Tuning a nanobody against TerB

The starting design is a nanobody (VHH) of 126 residues, numbered sequentially along each chain shown rather than by an antibody scheme. Its sequence is: QVQLVESGGGPVEAGGSLRLSCAASGRTSNIQMMAWFRQAPGKEREFLSVLWWSDGSTSIADSVKGRFTMSRDPAKITVYLQMNGLKPEDTAVYYCAASSLLFKRADTRPSAYGDWGQGTQVTVSS

It sits on a mostly helical face of tellurite resistance protein TerB from Stackebrandtia albiflava, shown here as what may be a single domain: MIDLPLTRALVELVLFIDQSDEEVVDPDAAANCMHSLAGGFDRLDGQQRVEIAELLRVVASEQRDASSRRRVNDLVHELGLSA

Predicted starting complex, target first:
């Protein structure tokens, strides 16, 4: 079962990979990692997709800064989770 | 997950023009970016142009700015590369690429794109 604490942990890792400066995370490695993540989400069934989309929107609302909030919400669509 | 098919390549004389097409099919609903790259023999893939699907805006690599333009047909999920003033050094395999992920800082890198076409050959004779 996907839950809120697990989703928070996932978002922390995703934001680190996606938003780090290139001297911290290599841009090619970051892109490859994000594509692998998207591939993992493709294996979810329809109900699982609805559940994780809702949890991601909750975690987006918890982000302190506007850019992280926007990025997490944008990922819902980019990962193919939009209803 | 997304299939990309390029067309419109072929031989052309220097100074001539070609229009390349790339049609997307399959899981196209969340495409965020489509791009053109090229690869000459023995060279790395070179970024040419990217189009952001949300508003159709584009960015063109400096090396071809003024000669190449990218456009789209939103009804068909198809992008085009109009190439004018072709030179022998433009000879390469031209690739279409697509991504569901938005990488504004890395959008000129091949790694930003998860789906690729087979390529179409452009050969410019002098």
């Amino acid at each position: 079962m996907i839950d809120l604490p697990l989703t928070r942990a996932l978002v922390e890792l995703v934001l680190f990979i996606d938003q780090s400066d290139e001297e911290v995370v290599d841009p090619d490695a970051a892109a490859n990692c994000m594509h692998s993540l998207a591939g993992g989400f493709d294996r979810l069934d329809g109900q699982q997709r609805v559940e994780i989309a809702e949890l991601l929107r909750v975690v987006a609302s918890e982000q302190r800064d506007a850019s992280s909030r926007r990025r997490v919400n944008d990922l819902v669509h980019e990962l193919g989770l939009s209803a | 997950q997304v299939q990309l098919v390029e067309s419109g390549g072929g031989p052309v004389e220097a100074g001539g023009s070609l229009r390349l097409s790339c049609a997307a099919s399959g899981r196209t609903s969340n495409i965020q970016m489509m791009a053109w790259f090229r690869q000459a023999p023995g060279k790395e893939r070179e970024f040419l142009s990217v189009l952001w699907w949300s508003d159709g805006s584009t960015s063109i690599a400096d090396s071809v700015k003024g000669r190449f333009t990218m456009s789209r047909d939103p009804a068909k999920i198809t992008v085009y590369l109009q190439m004018n003033g072709l030179k022998p050094e433009d000879t390469a395999v031209y690739y279409c690429a697509a991504s569901s992920l938005l990488f504004k800082r890395a959008d000129t890198r091949p790694s930003a794109y998860g789906d690729w076409g087979q390529g179409t050959q452009v050969t410019v004779s002098s």

All structures and binding outcomes here come from computation, and none has been measured.

From the binder's CDR1, R27 forms a salt bridge with target D42, while N30 and Q32 meet target H77 and E78. In CDR3, L101 and F103 cover target M34 and H35, and S100 and L102 hydrogen-bond to target E78. Further along, R109 and S111 engage target D28, and the backbone of S111 and A112 bonds to target H35. Each round changes the parent, the best design so far.

Round 1. Does N30Y+F103L+R109K make the binder stick better?

Result: No, predicted binding stays roughly where it was, and the parent is kept. Y30 reaches target G80 but gives up the asparagine's hydrogen bond to the backbone of target E78. L103 covers the same patch as phenylalanine, and K109 preserves the salt bridge to target D28. Gains and losses could be cancelling.

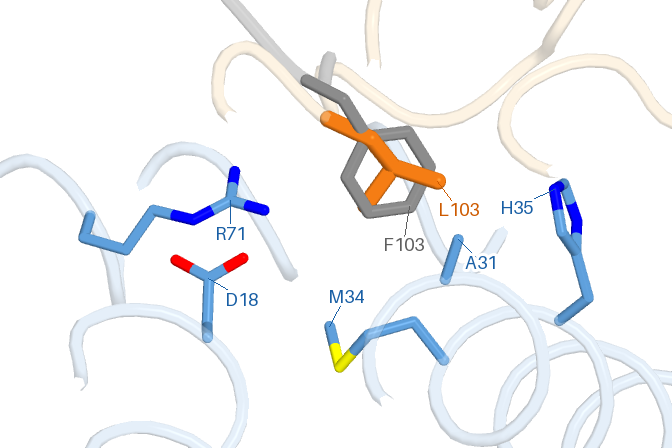
F103L beside target A31, M34 and H35, with the old side chain gray, the new one orange and target residues blue. Throughout, dashed lines are the polar contacts of just the one model drawn; the description keeps to bonds found in a majority of the models.

Round 2. Does L101F hurt binding?

Result: No, it is predicted to be essentially neutral, so leucine stays. The larger CDR3 side chain keeps target M34, H35 and E78 and adds A38 and L79, while binder Q32 loses its hydrogen bond to target H77. Covering more surface brings no net benefit here.

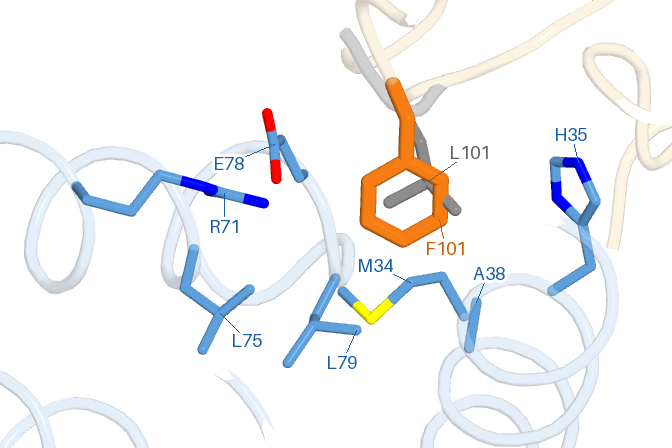
L101F among target M34, H35, A38, E78 and L79.

Round 3. Does S100A+R105L+Y113H gain or lose affinity?

Result: It loses a great deal of predicted affinity and is dropped. In the parent, S100 bonds to the backbone of target E78, which an alanine side chain cannot do, while R105 and Y113 only graze the target. The variant has no reliable placement, and the blame cannot be divided.

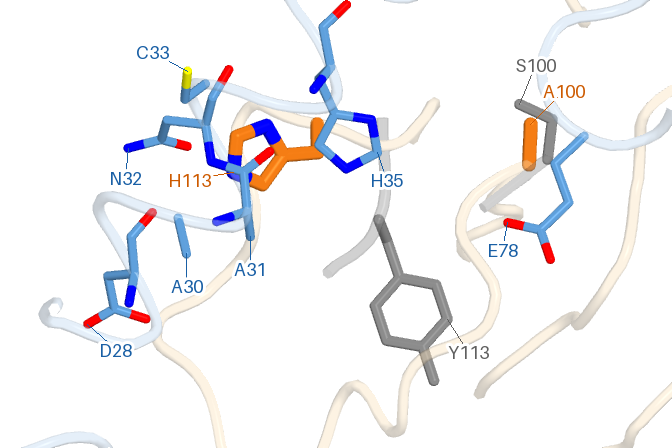
S100A and Y113H overlaid on the parent's pose, near target N32, H35 and E78.

Round 4. Where does S111G stand relative to the parent?

Result: Far behind in predicted binding, with no dependable pose, so serine stays. S111 lies against target D28 and hydrogen-bonds to it. Glycine removes the hydroxyl and makes the backbone more flexible, either of which could unsettle this stretch of CDR3.

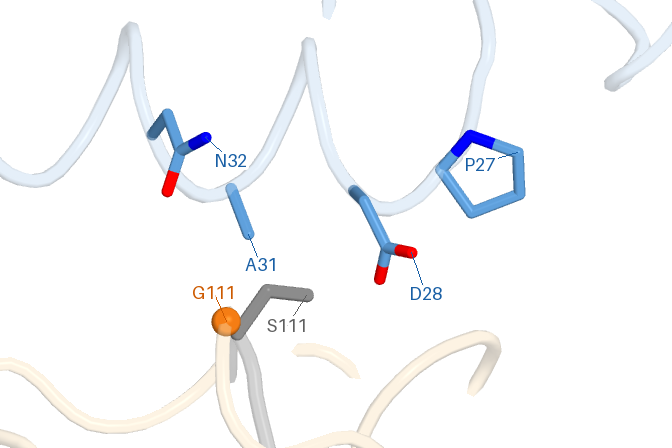
S111G near target P27, D28, A31 and N32.

Round 5. Does S99D+R105F+G114L weaken the interaction?

Result: No, the modelled interaction tightens, and this becomes the parent. All three CDR3 positions previously just brushed the target. Now D99 hydrogen-bonds to target H35, L114 rests against that histidine, and F105 lies on target P27. Binder K104 gains a salt bridge to target D21, though the S111 and A112 backbone bonds to target H35 disappear. A carboxylate suits histidine and an aromatic ring suits proline, but the credit belongs to the set.

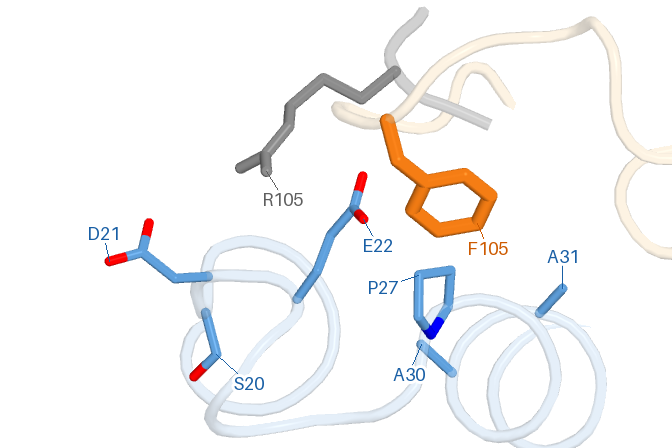
R105F near target D21, E22 and P27.

Round 6. Would N30Q+L114Y give a better binder?

Result: No, a worse one by prediction, and the parent stands. Q30 touches target G80 but loses the bond to the backbone of target E78, perhaps because its amide sits farther out. Y114 meets target H35 as leucine did. The lost bond is a plausible cause, though untested alone.

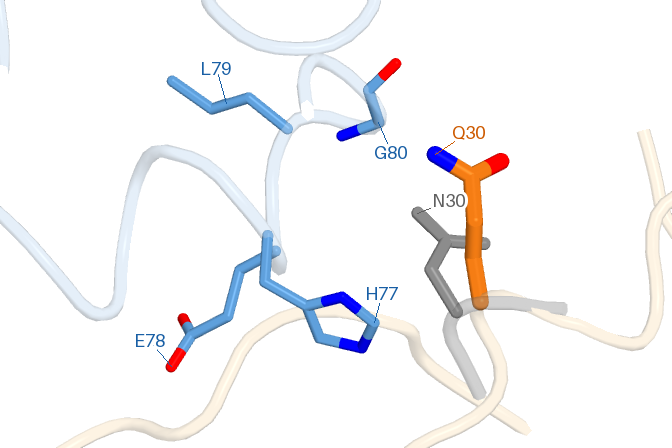
N30Q beside target H77, E78 and G80.

Round 7. Does F103L on its own improve the grip?

Result: Yes, predicted binding improves, and the change is carried forward. Leucine covers target A31, M34 and H35, as phenylalanine did. Nearby, binder F105 gains target Q19 and S20 and binder A106 gains target P27, while K104 lets go of target Q19 and D21. The smaller side chain may let the loop settle better. In round 1 it came with other changes and a different parent.

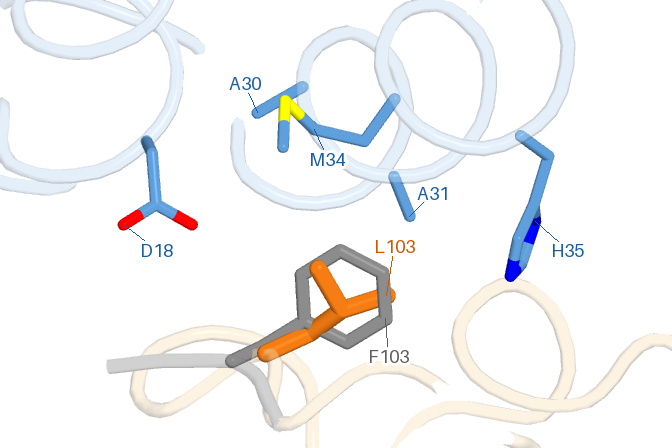
F103L against target A31, M34 and H35.

Round 8. Does L101W+F105M harm binding?

Result: Yes, predicted binding suffers badly, no trustworthy pose emerges, and the pair is discarded. Tryptophan may be too bulky for leucine's place among target M34, H35 and E78. Methionine also removes the ring that spanned target Q19, S20, D21 and P27. Either could be responsible.

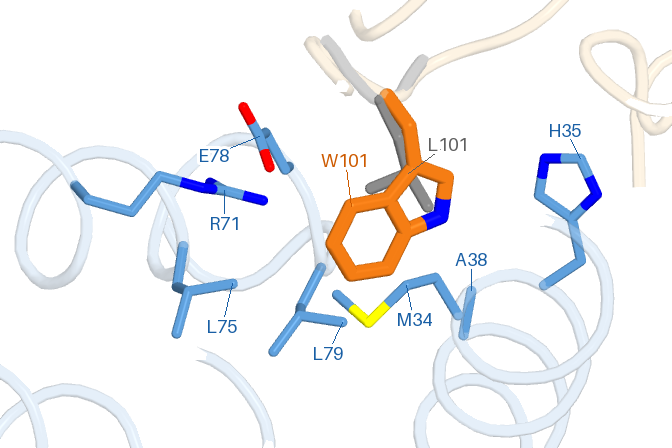
L101W among target M34, H35, E78 and L79.

Round 9. Does L103W raise or lower affinity?

Result: It sharply lowers computed affinity, so leucine remains. Tryptophan still touches target A31 and M34 but loses H35. Binder F105 slips off target Q19 and D21, and binder A106 off target P27. Together with round 7, this suggests that bulk at 103 displaces the neighbouring loop.

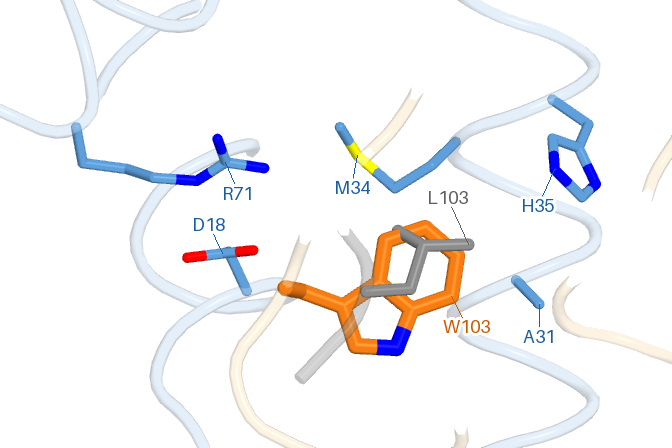
L103W beside target A31, M34 and H35.

Round 10. How does R27Y+L114R compare with the parent?

Result: Level in predicted binding, so the parent is retained. Y27 makes no lasting contact, giving up the salt bridge to target D42 but also removing a positive charge near target R49. R114 takes over the bridge to target D42 and touches target H35 and A38. The bridge in effect moves from CDR1 to CDR3, which may explain the tie.

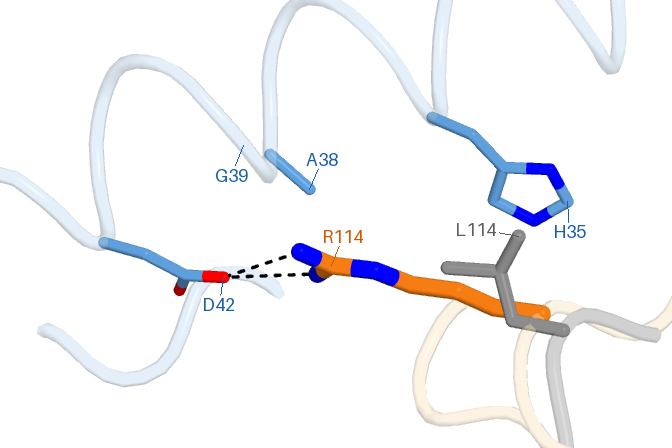
L114R near target H35, A38 and D42.

Round 11. Does D99Y+Y113F loosen the interaction?

Result: Yes, the predicted interaction weakens greatly, leaving no credible pose, and neither change is kept. Tyrosine replaces the compact carboxylate that bonded to target H35, while position 113, which only skimmed that histidine, loses its hydroxyl. The first looks more disruptive, but they are not separated.

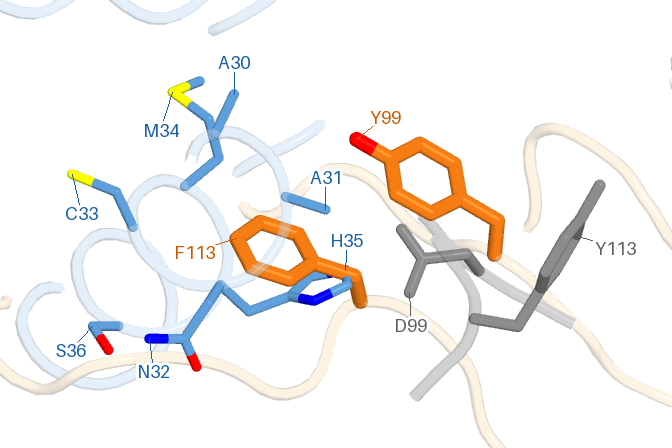
D99Y and Y113F overlaid on the parent's pose, near target N32 and H35.

Round 12. Would F105L make a stronger binder?

Result: No, it is expected to be weaker, and phenylalanine stays. Leucine keeps target P27 but loses Q19, S20 and D21, and binder R109 loses a salt bridge to target E22. On this parent, the broad ring seems to span a surface that leucine cannot.

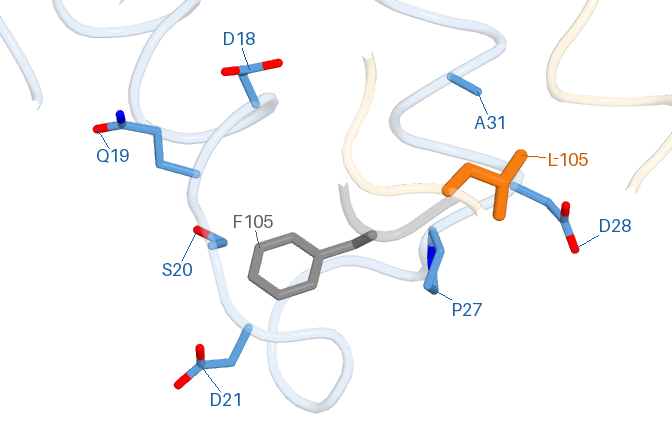
F105L near target Q19, S20, D21 and P27.

Round 13. Does D99N+F105M+Y113G help the binder hold on?

Result: No, predicted binding is far worse, and the parent continues. The set removes the charge facing target H35, the ring over target P27 and a large side chain that may support CDR3. Without a well-defined pose, these effects cannot be told apart.

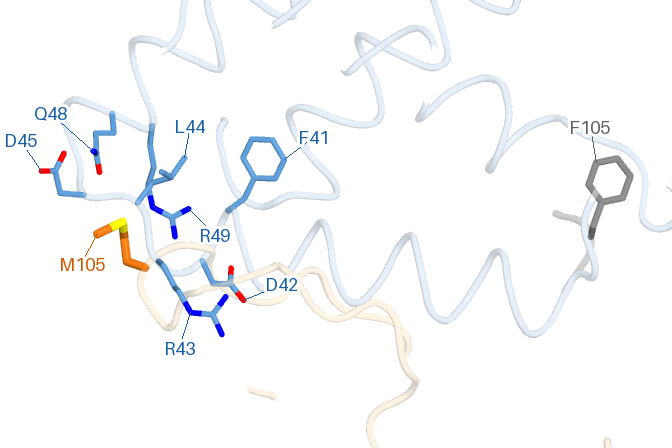
F105M overlaid on the parent's pose, with target F41, D42, R43 and R49 drawn.

Round 14. Is L102N bad for binding?

Result: No, it is predicted to help, and it joins the parent. Position 102 bonds through its backbone to target R71 and E78 both before and after, losing only leucine's close fit against that glutamate. Binder F105 shifts from target Q19, S20 and D21 to D18, A30 and A31. A polar side chain may suit these charged neighbours, though the contacts do not clearly explain the gain.

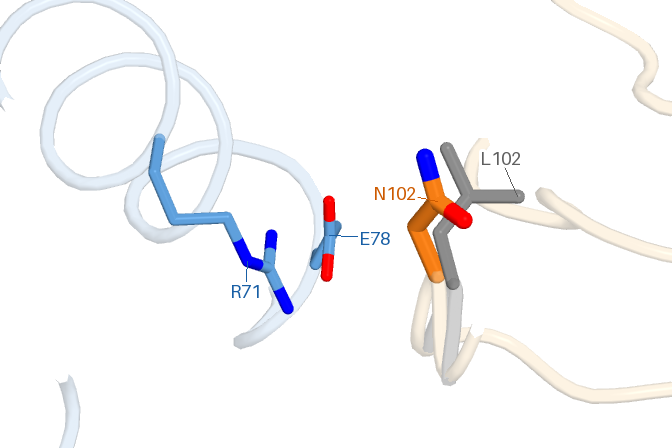
L102N beside target R71 and E78.

Round 15. Does S29F+I31L gain or lose affinity?

Result: It gains predicted affinity and becomes the parent. In CDR1, S29 scarcely reached target H77, whereas F29 makes a backbone hydrogen bond to it and lies against target G80. Glycine, lacking a side chain, offers a ring room to approach. Position 31 has no stable target contact either way, but could contribute by shaping the loop.

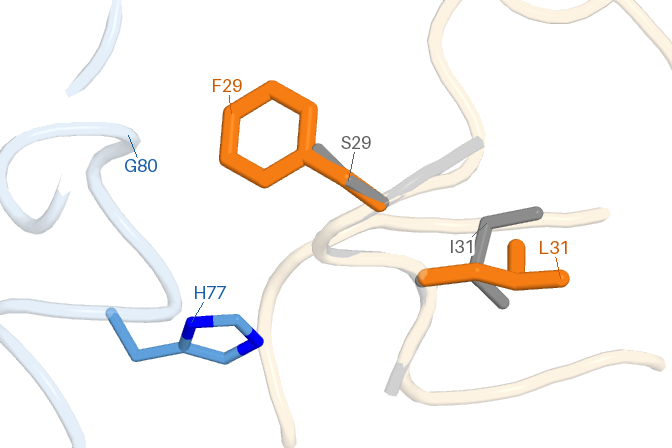
S29F and I31L, with target H77 and G80.

Round 16. Where does N30S+Q32K fall against the parent?

Result: Far behind in predicted binding, so it is set aside. S30 still touches target H77 but loses the bond to the backbone of target E78. K32 lies against that glutamate without forming a salt bridge. In CDR3, L103 and A112 lose contact with target H35, suggesting that the disturbance spreads beyond CDR1.

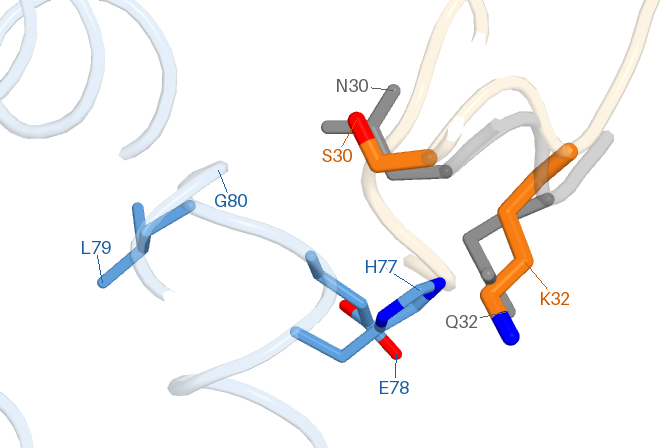
N30S and Q32K near target H77, E78 and G80.

Round 17. Does N102W+R109T weaken the interaction?

Result: Yes, the modelled interaction is much weaker, and the parent holds. W102 retains the backbone bonds to target R71 and E78. Short, neutral T109, however, loses arginine's salt bridges to target E22 and D28 and hardly reaches target P27. That is the likelier cause, although tryptophan may add to it.

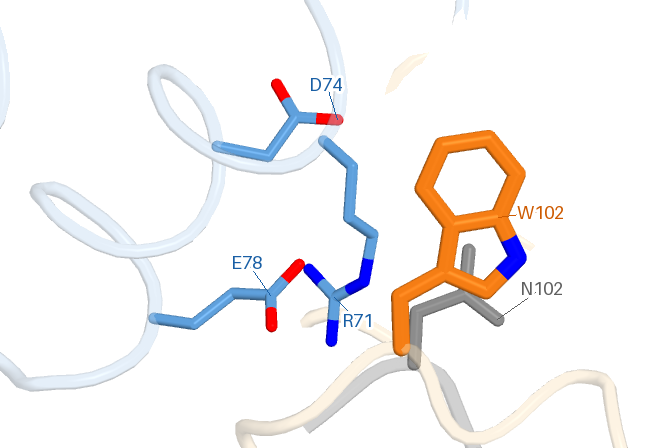
N102W near target R71, D74 and E78.

Round 18. Would F105Y+Y113F+L114Y yield a better binder?

Result: No, a worse one is predicted, and the set is dropped. Y105 rests on target P27, which F105 only grazes in this parent, while positions 113 and 114 meet target H35 much as before. Binder L101 loses target H35 and binder A106 loses target P27. L114Y also features in the decline of round 6, but is never tested alone.

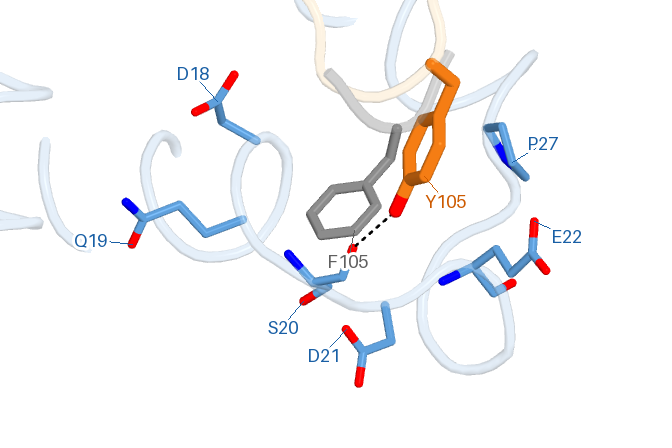
F105Y near target D18, E22 and P27.

Round 19. Does L101F make the present parent stick better?

Result: No, predicted binding is far worse, and leucine stays. Phenylalanine adds target A38, L75 and L79, but binder L103 loses target H35. The same change was neutral in round 2, so the remodelled loop may have less room for a ring.

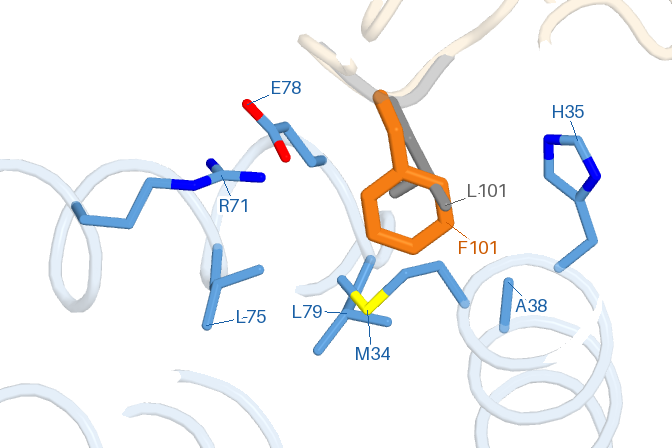
L101F among target M34, H35, A38, L75 and L79.

The best design comes from round 15 and carries S29F+I31L+S99D+L102N+F103L+R105F+G114L. It is predicted to bind far better than the start, with a confidently modelled interface. Its sequence is: QVQLVESGGGPVEAGGSLRLSCAASGRTFNLQMMAWFRQAPGKEREFLSVLWWSDGSTSIADSVKGRFTMSRDPAKITVYLQMNGLKPEDTAVYYCAADSLNLKFADTRPSAYLDWGQGTQVTVSS

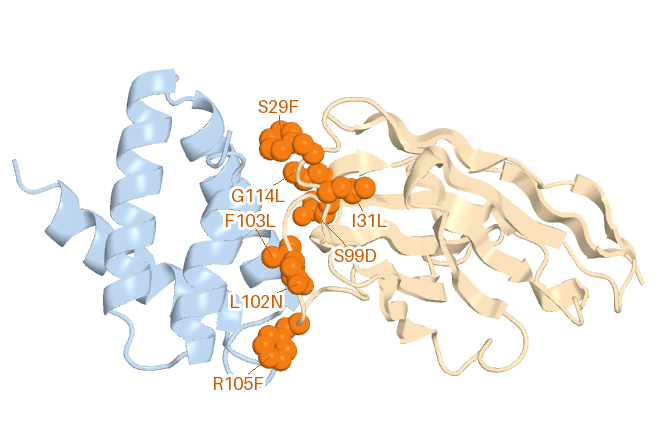
The final complex, with the target pale blue, the binder pale orange and side chains that differ from the start as orange spheres.

The predictions favor a binder that surrounds target M34 and H35 with moderately sized side chains: leucines at 101, 103 and 114, and aspartate at 99 bonding to the histidine. Around target R71, H77, E78 and G80, they favor asparagine at 102, glutamine at 32, phenylalanine at 29, and an asparagine at 30 that reaches the target backbone. The acidic patch of target E22 and D28 pairs well with a long positive side chain at 109, and target D28 with serine at 111. Phenylalanine is preferred to leucine at 105, although its contacts shift between designs. Support for 29, 30, 32, 99, 109 and 114 rests on grouped changes.

The predictions argue against large rings at 101 and 103, glycine at 111, and changes that give up the bond from 30 or the charge at 99 or 109. Here, touching more of the target is not enough, and a change is best judged by what it does to its neighbours in the current parent.